Q: What surface does this nanobody cover on its target, an endonuclease domain-containing protein from Henriciella?

Target: MGLYKGKMFCFCSLMASRSQILRARQLRRDMTPAERLLWSILRTERFKPFHLRRQAPVDRWIVDFLSHRAQLVIEIDGETHSHEQDARRDRALKALGFDTLRFFNGDVWQNASGVADRIYDELSWRYSPHPDPPRERGGDAYG

Starting nanobody, numbered sequentially along the chain: QVQLQESGGGLVQAGGSLRLSCAASGNTFSIFPLGWYRQAPGKEREFVAAINSGGDTKYADSVKGRFTISRDNAKNTVYLQMNSLKPEDTAVYYCASWTGSYWGQGTQVTVSS

A model of the two together, with the target as the first chain:
Amino acid sequence: MGLYKGKMFCFCSLMASRSQILRARQLRRDMTPAERLLWSILRTERFKPFHLRRQAPVDRWIVDFLSHRAQLVIEIDGETHSHEQDARRDRALKALGFDTLRFFNGDVWQNASGVADRIYDELSWRYSPHPDPPRERGGDAYG
Amino acid sequence: QVQLQESGGGLVQAGGSLRLSCAASGNTFSIFPLGWYRQAPGKEREFVAAINSGGDTKYADSVKGRFTISRDNAKNTVYLQMNSLKPEDTAVYYCASWTGSYWGQGTQVTVSS
């Protein structure tokens, strides 16, 4: 229990080896066009509070996008992805406390802003410590 | 765009039960978290209950223990089971996304004494 020594921190660094960090940096250069489009939205000011990372290591996996504090993984699947392999990966990440939002490349091409809104809603839920939803106009959550 | 459609409203006697449904459709079929808000005549709209994609729930204090929110991801549908209904629960009930980006048209619930 070395909690005095900077506390409960840094479990993200314990989950990523130096080798995984270097590999993740390499993979960021190889994002698909759909991932690049979505990232152009996810890196904006609207999403900065959630600390999203691309091509991020979680345990032995490298995921497309991650918010560690939200414990949320976001995956953009190509046509060649195996549904069975995805299910195994998602179960493994769930056992580590991470939920996965999964979209297809076509979802991003058809409606990138809608995909971003879905991600924003989930991040906002997970970052809210109180049961009330964030209010659209800073007051009651209705128009 | 995403469309939310409520159903299941109606007239019920105090102490009775109703189940509301919110079906989501459109380009983004898995809008989650989703929730319920209600507005009685002459009052401000208020939060009732919400559920995220993983099944975690949030409730207003006024409905805890009486209302249960649940979801069926395969049907893109969120349900609100309302038990032990009171006249004070009379309102139009709206389905909405957590951040308020999408709203349904509302369904009337009337609880007679």

A: It covers a target helix bearing Arg118, Asp121, Glu122 and Trp125, and the following loop around Pro131. All structures and binding effects here are computed, not measured.

Q: Binder Ile51 grazes target Trp125, and binder Asn52 rests against it. Can I make I51P with N52D without losing binding?

A: No, predicted binding drops sharply. No reliable pose emerges. Proline may distort the start of CDR2, but this pair doesn't separate the two effects.

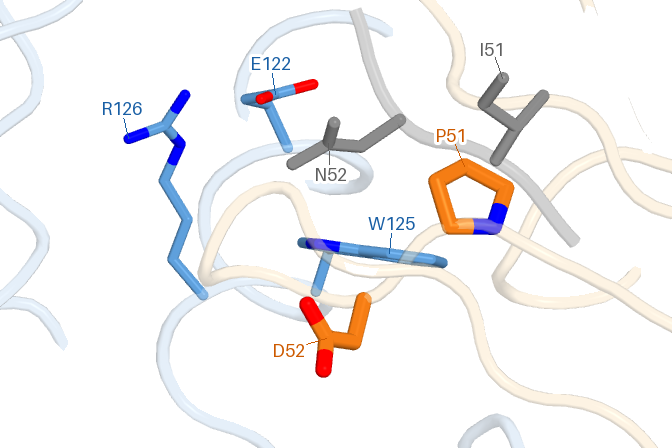
I51P and N52D overlaid on the earlier pose near target Glu122 and Trp125, with old side chains gray, new ones orange and target residues blue. The close-ups each come from a single predicted structure, whose polar contacts are dashed; some don't hold up in repeat predictions, and the text doesn't count them.

Q: Binder Asn52 touches target Trp125, and binder Trp98 lies against target Ser124, Trp125 and Pro131. N52I with W98N: good idea or bad?

A: Bad; modelled affinity falls steeply, and the binder's placement is uncertain. A small, polar asparagine probably cannot replace tryptophan's broad ring.

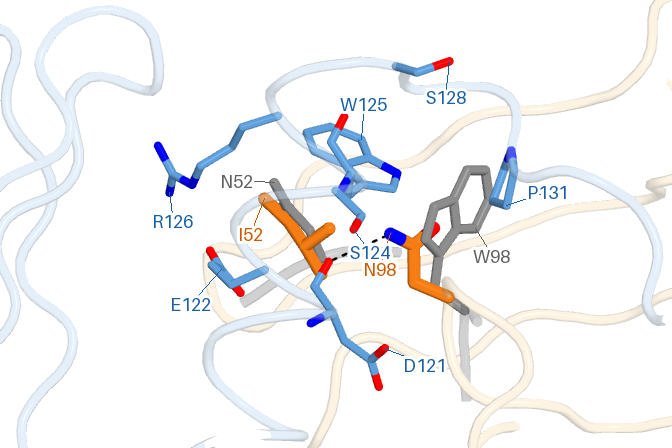
W98N and N52I near target Ser124, Trp125 and Pro131.

Q: Binder Pro33, in CDR1, meets target Asp121, Glu122 and Trp125. Is P33A tighter, looser or the same?

A: About the same, as predicted affinity goes. Alanine keeps only Trp125. Target Asp121 gains contact with binder Phe32 but loses its hydrogen bond to binder Thr99, perhaps an even trade. Proline stays.

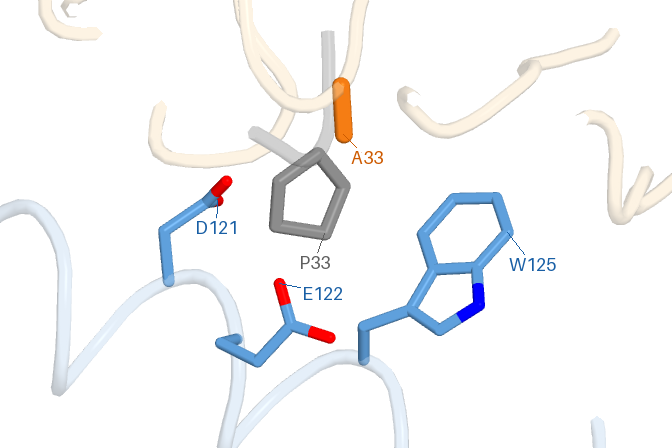
P33A beside target Asp121, Glu122 and Trp125.

Q: Binder Pro33 and Ala50 both touch target Trp125. Is binding safe with P33Y and A50S?

A: No, it is expected to drop. Without a dependable pose, I can only suggest that tyrosine crowds the helix or that polar serine suits the target's ring poorly.

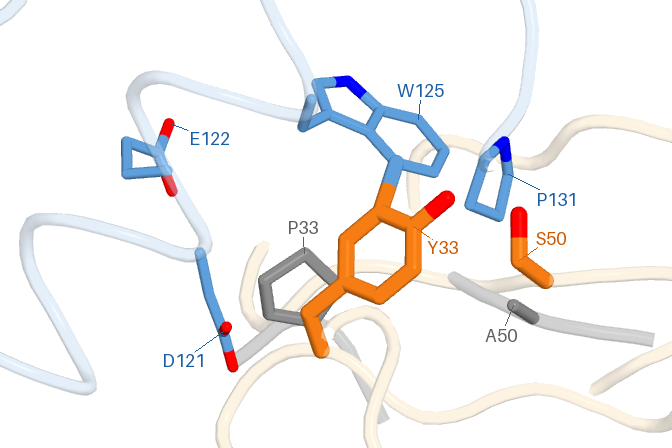
P33Y and A50S near target Asp121, Glu122 and Trp125.

Q: Binder Tyr59 skims target Pro131. Binder Thr99 touches target Tyr120 and hydrogen-bonds to Asp121. Is Y59W with T99M a good idea?

A: Neither good nor bad; predicted binding holds steady, and the pair is not kept. Trp59 also just skims Pro131. Met99 lies against target Tyr120, Asp121 and Ser124, adding contact but giving up the hydrogen bond.

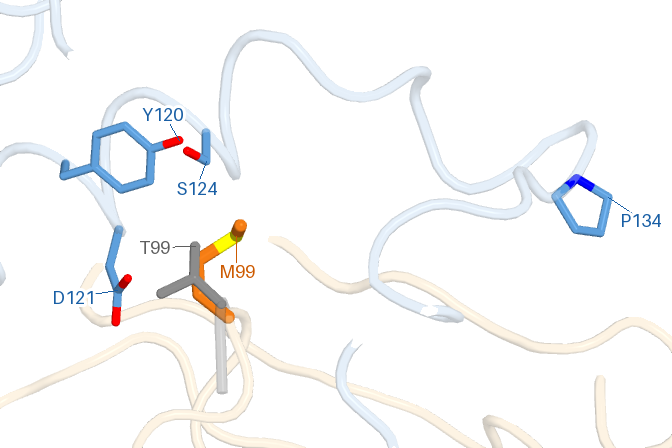
T99M beside target Tyr120, Asp121 and Ser124.

Q: Binder Asn52 and Trp98 both press on target Trp125. What is the verdict on N52V with W98R?

A: Looser, by the prediction, with no trustworthy pose. Arginine may be a poor substitute for aromatic packing, though valine could contribute to the loss.

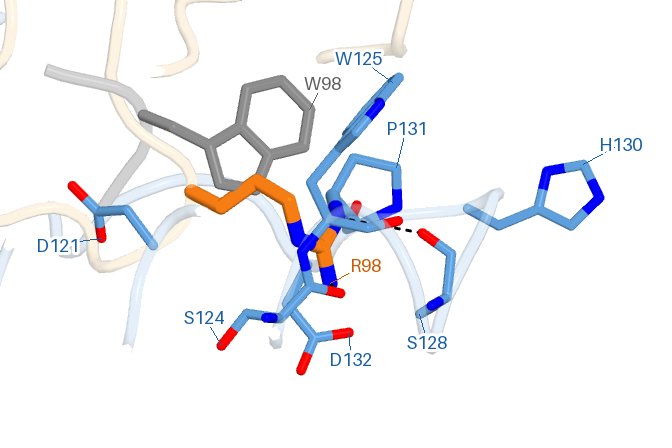
W98R near target Ser124, Trp125 and Pro131.

Q: Binder Asn52 sits against target Trp125, while binder Ser97 hardly reaches target Asp121. Can I make N52D with S97D and keep binding?

A: Yes, computed binding is about level. Asp52 hydrogen-bonds to Trp125. Target Asp121 gains packing from binder Phe32 and Asp97 and a backbone hydrogen bond from binder Thr99, but repulsion between the two aspartates may cancel the benefit. Neither mutation is kept.

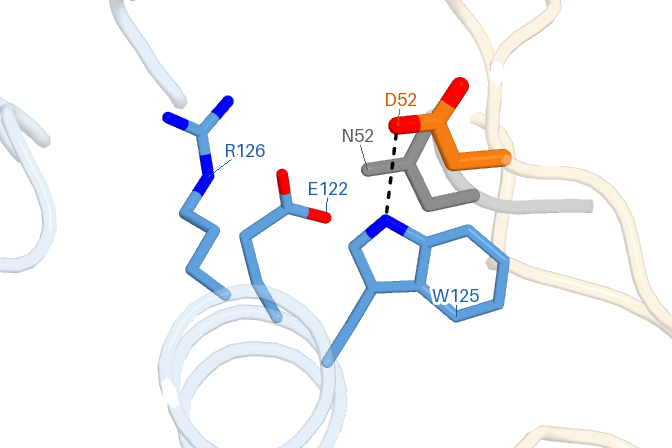
N52D beside target Glu122, Trp125 and Arg126.

Q: At those same positions, facing target Trp125 and Asp121, is N52F with S97H a good idea or a bad one?

A: Bad; predicted affinity plunges. The pose is unresolved, but two bulkier side chains may not fit against the helix.

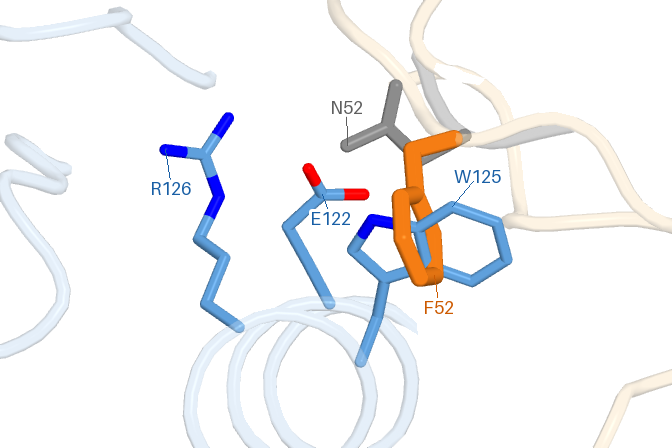
N52F overlaid on the earlier pose near target Glu122 and Trp125.

Q: Given binder Ser97's faint contact with target Asp121, is S97R alone tighter, looser or the same?

A: Much the same in the model. Arg97 forms a salt bridge with Asp121, and binder Trp98 reaches target His130. However, binder Thr99 loses its hydrogen bond to Asp121, so one polar contact may simply replace another. The starting sequence remains the working design.

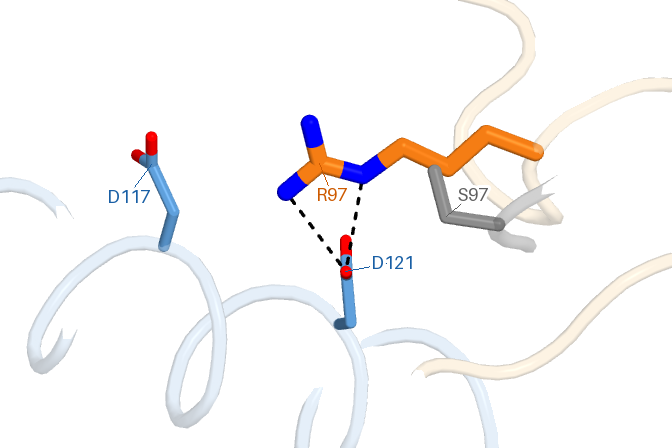
S97R beside target Asp117 and Asp121.

Q: Binder Phe32 holds target Arg118 through packing and a backbone hydrogen bond, and binder Asn52 meets target Trp125. Would binding survive F32E with N52F?

A: No, a large loss is predicted, with no clear pose. Both mutants containing Phe52 fare badly, which casts suspicion on it, though losing the ring at binder position 32 could matter too.

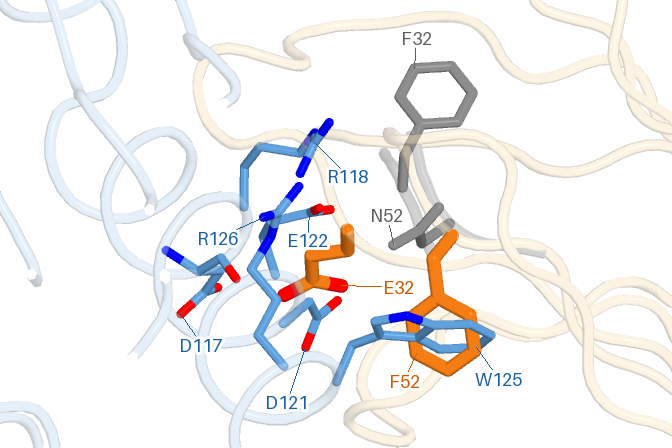
N52F and F32E overlaid on the earlier pose near target Arg118 and Trp125.

Q: Binder Tyr59 only brushes target Pro131. Y59W alone: good idea or bad?

A: Good; predicted affinity rises greatly, and this becomes the working design. Trp59 still scarcely meets Pro131, so its own contacts don't explain the gain. Elsewhere, binder Thr28 hydrogen-bonds to target Asp107, binder Phe29 meets target Arg118, and the backbone of binder Trp98 bonds to target Asp121. The effect seems indirect, and T99M apparently masked it earlier.

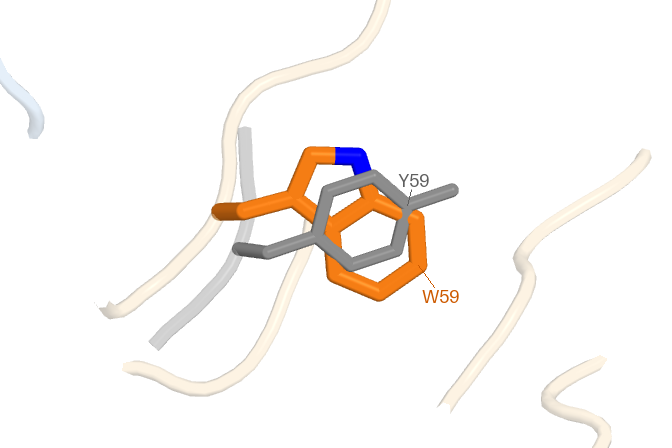
Y59W, with no target residue close enough to be drawn.

Q: Binder Trp98 now spans target Asp121, Ser124, Trp125 and Pro131. What is the verdict on W98F?

A: Far looser, according to the prediction. Phenylalanine keeps only Ser124 and Trp125, and CDR1 rearranges its backbone bonds to target Arg118. The larger ring seems necessary to bridge the target's helix and loop.

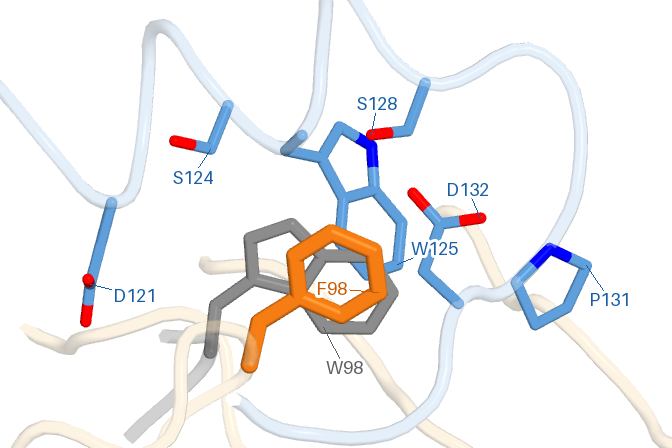
W98F near target Asp121, Ser124, Trp125 and Pro131.

Q: Binder Gly54 has no lasting contact, while binder Thr99 touches target Tyr120 and hydrogen-bonds to Asp121. Can I make G54F with T99R without a loss?

A: Yes, binding is expected to improve, and both join the working design. The pose shifts, with Phe54 covering target Leu72, Asp99, Thr100, Leu101 and Glu122, and binder Asn52 hydrogen-bonding to Glu122. Binder Arg99 keeps only Tyr120. Burying the leucines plausibly drives the gain, although the pair doesn't isolate it.

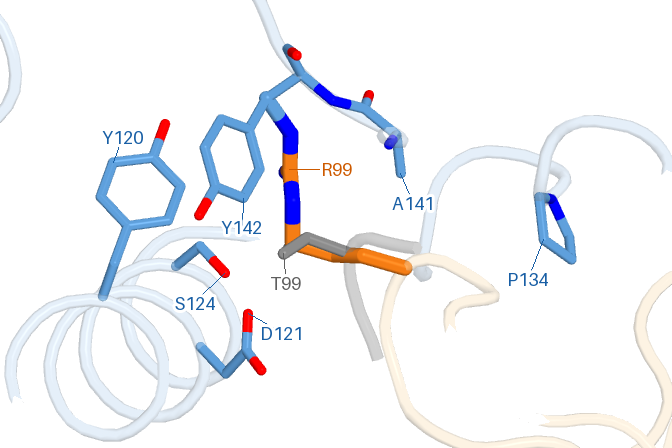
T99R near target Tyr120, Asp121 and Ser124.

Q: With binder Phe54 lying over target Leu72, Asp99 and Leu101, is F54E a good idea?

A: No, modelled binding weakens greatly. The pose shifts, and Glu54 forms a salt bridge with target Lys94, but it leaves the leucines and sits near the like charge of target Asp99. This patch appears to prefer a hydrophobic ring.

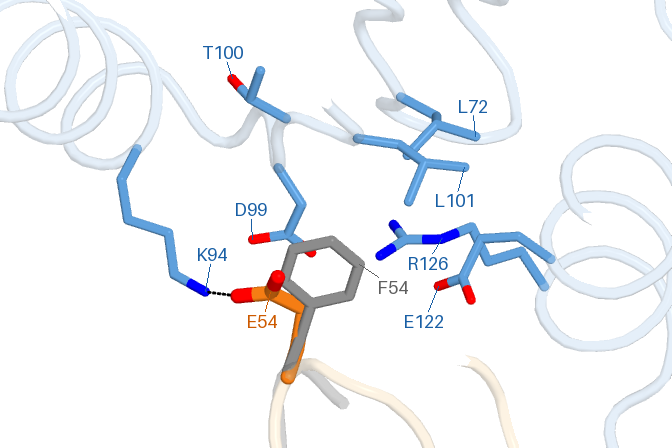
F54E near target Leu72, Lys94, Asp99 and Leu101.

Q: Binder Ser53 now hydrogen-bonds to target Arg118, and binder Ser101 has no steady partner. S53P with S101D: tighter, looser or the same?

A: Tighter, in the prediction, so both are kept. Pro53 only grazes target Glu122, and Asp101 sits near the like charge of target Asp121, so neither one's contacts explain it. Binder Phe32 gains packing with Asp121 and binder Arg99 with target Ser124, suggesting the loops settle differently.

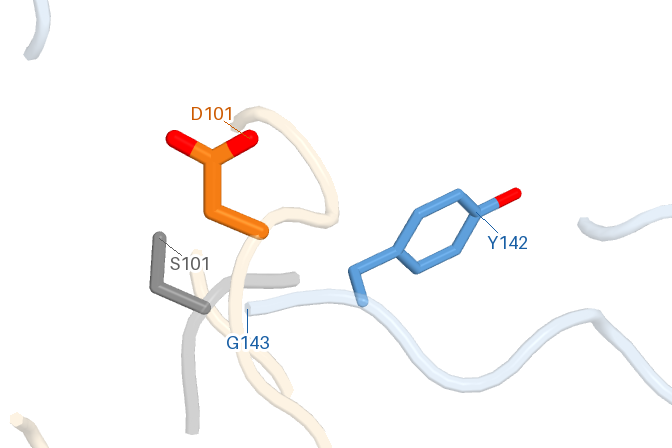
S101D near target Tyr142 and Gly143.

Q: Binder Phe29 nestles among target Phe103, Asp107, Asn111, Gly114, Val115 and Arg118. Binder Lys58 lies against target Trp125 and hydrogen-bonds to the backbone of Ser128. Can I make F29N with K58S safely?

A: No, predicted binding falls heavily, and no pose is convincing. Both replacements are smaller and probably sacrifice packing, but either could be responsible.

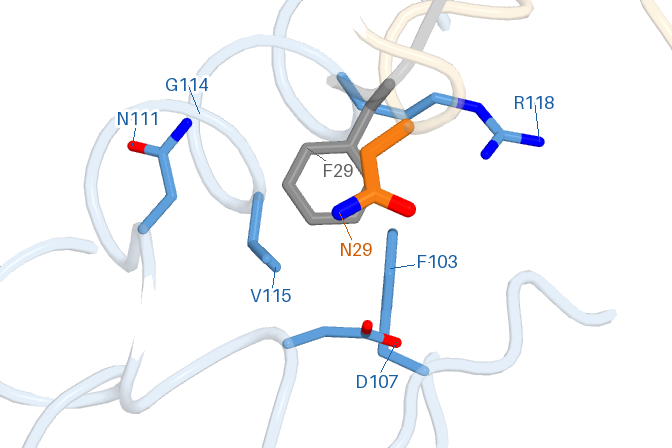
F29N overlaid on the earlier pose near target Phe103, Val115 and Arg118.

Q: Which design comes out best overall?

A: The one carrying S53P, G54F, Y59W, T99R and S101D. It is predicted to bind far better than the start, with a confidently modelled interface.

Its sequence: QVQLQESGGGLVQAGGSLRLSCAASGNTFSIFPLGWYRQAPGKEREFVAAINPFGDTKWADSVKGRFTISRDNAKNTVYLQMNSLKPEDTAVYYCASWRGDYWGQGTQVTVSS

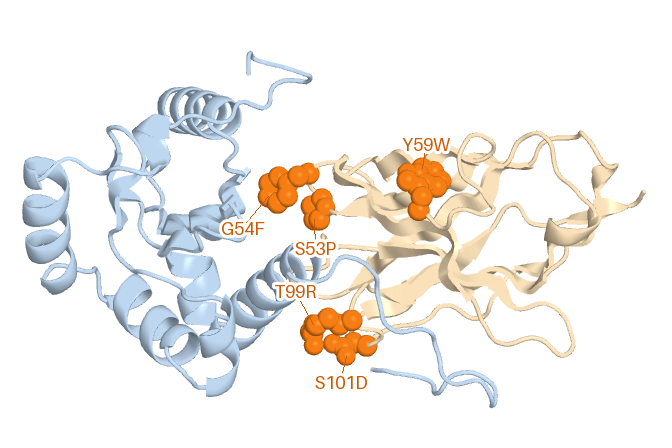
The whole final complex, with the target pale blue, the binder pale orange and side chains that differ from the start as orange spheres.

Q: What does this target want from a binder?

A: The predictions favor aromatic side chains in three places. Binder Trp98 bridges target Trp125 and Pro131, where even phenylalanine falls short. Binder Phe54 covers target Leu72 and Leu101. Binder Phe29 sits by target Phe103 and Val115, though its contribution is not isolated. Tryptophan is also favored at binder position 59, apparently indirectly.

Around target Trp125, the models favor compact binder residues at 33, 50 and 52, alongside Lys58. Binder Pro53 and Asp101 are favored as a pair, and Arg99, which ends up in a salt bridge with target Asp121, is supported only together with Phe54.

The predictions argue against shrinking the aromatic anchors or crowding target Trp125, and against trading hydrophobic packing for charge. A new salt bridge brings no predicted gain at binder position 97, and at position 54 it does not make up for the lost ring.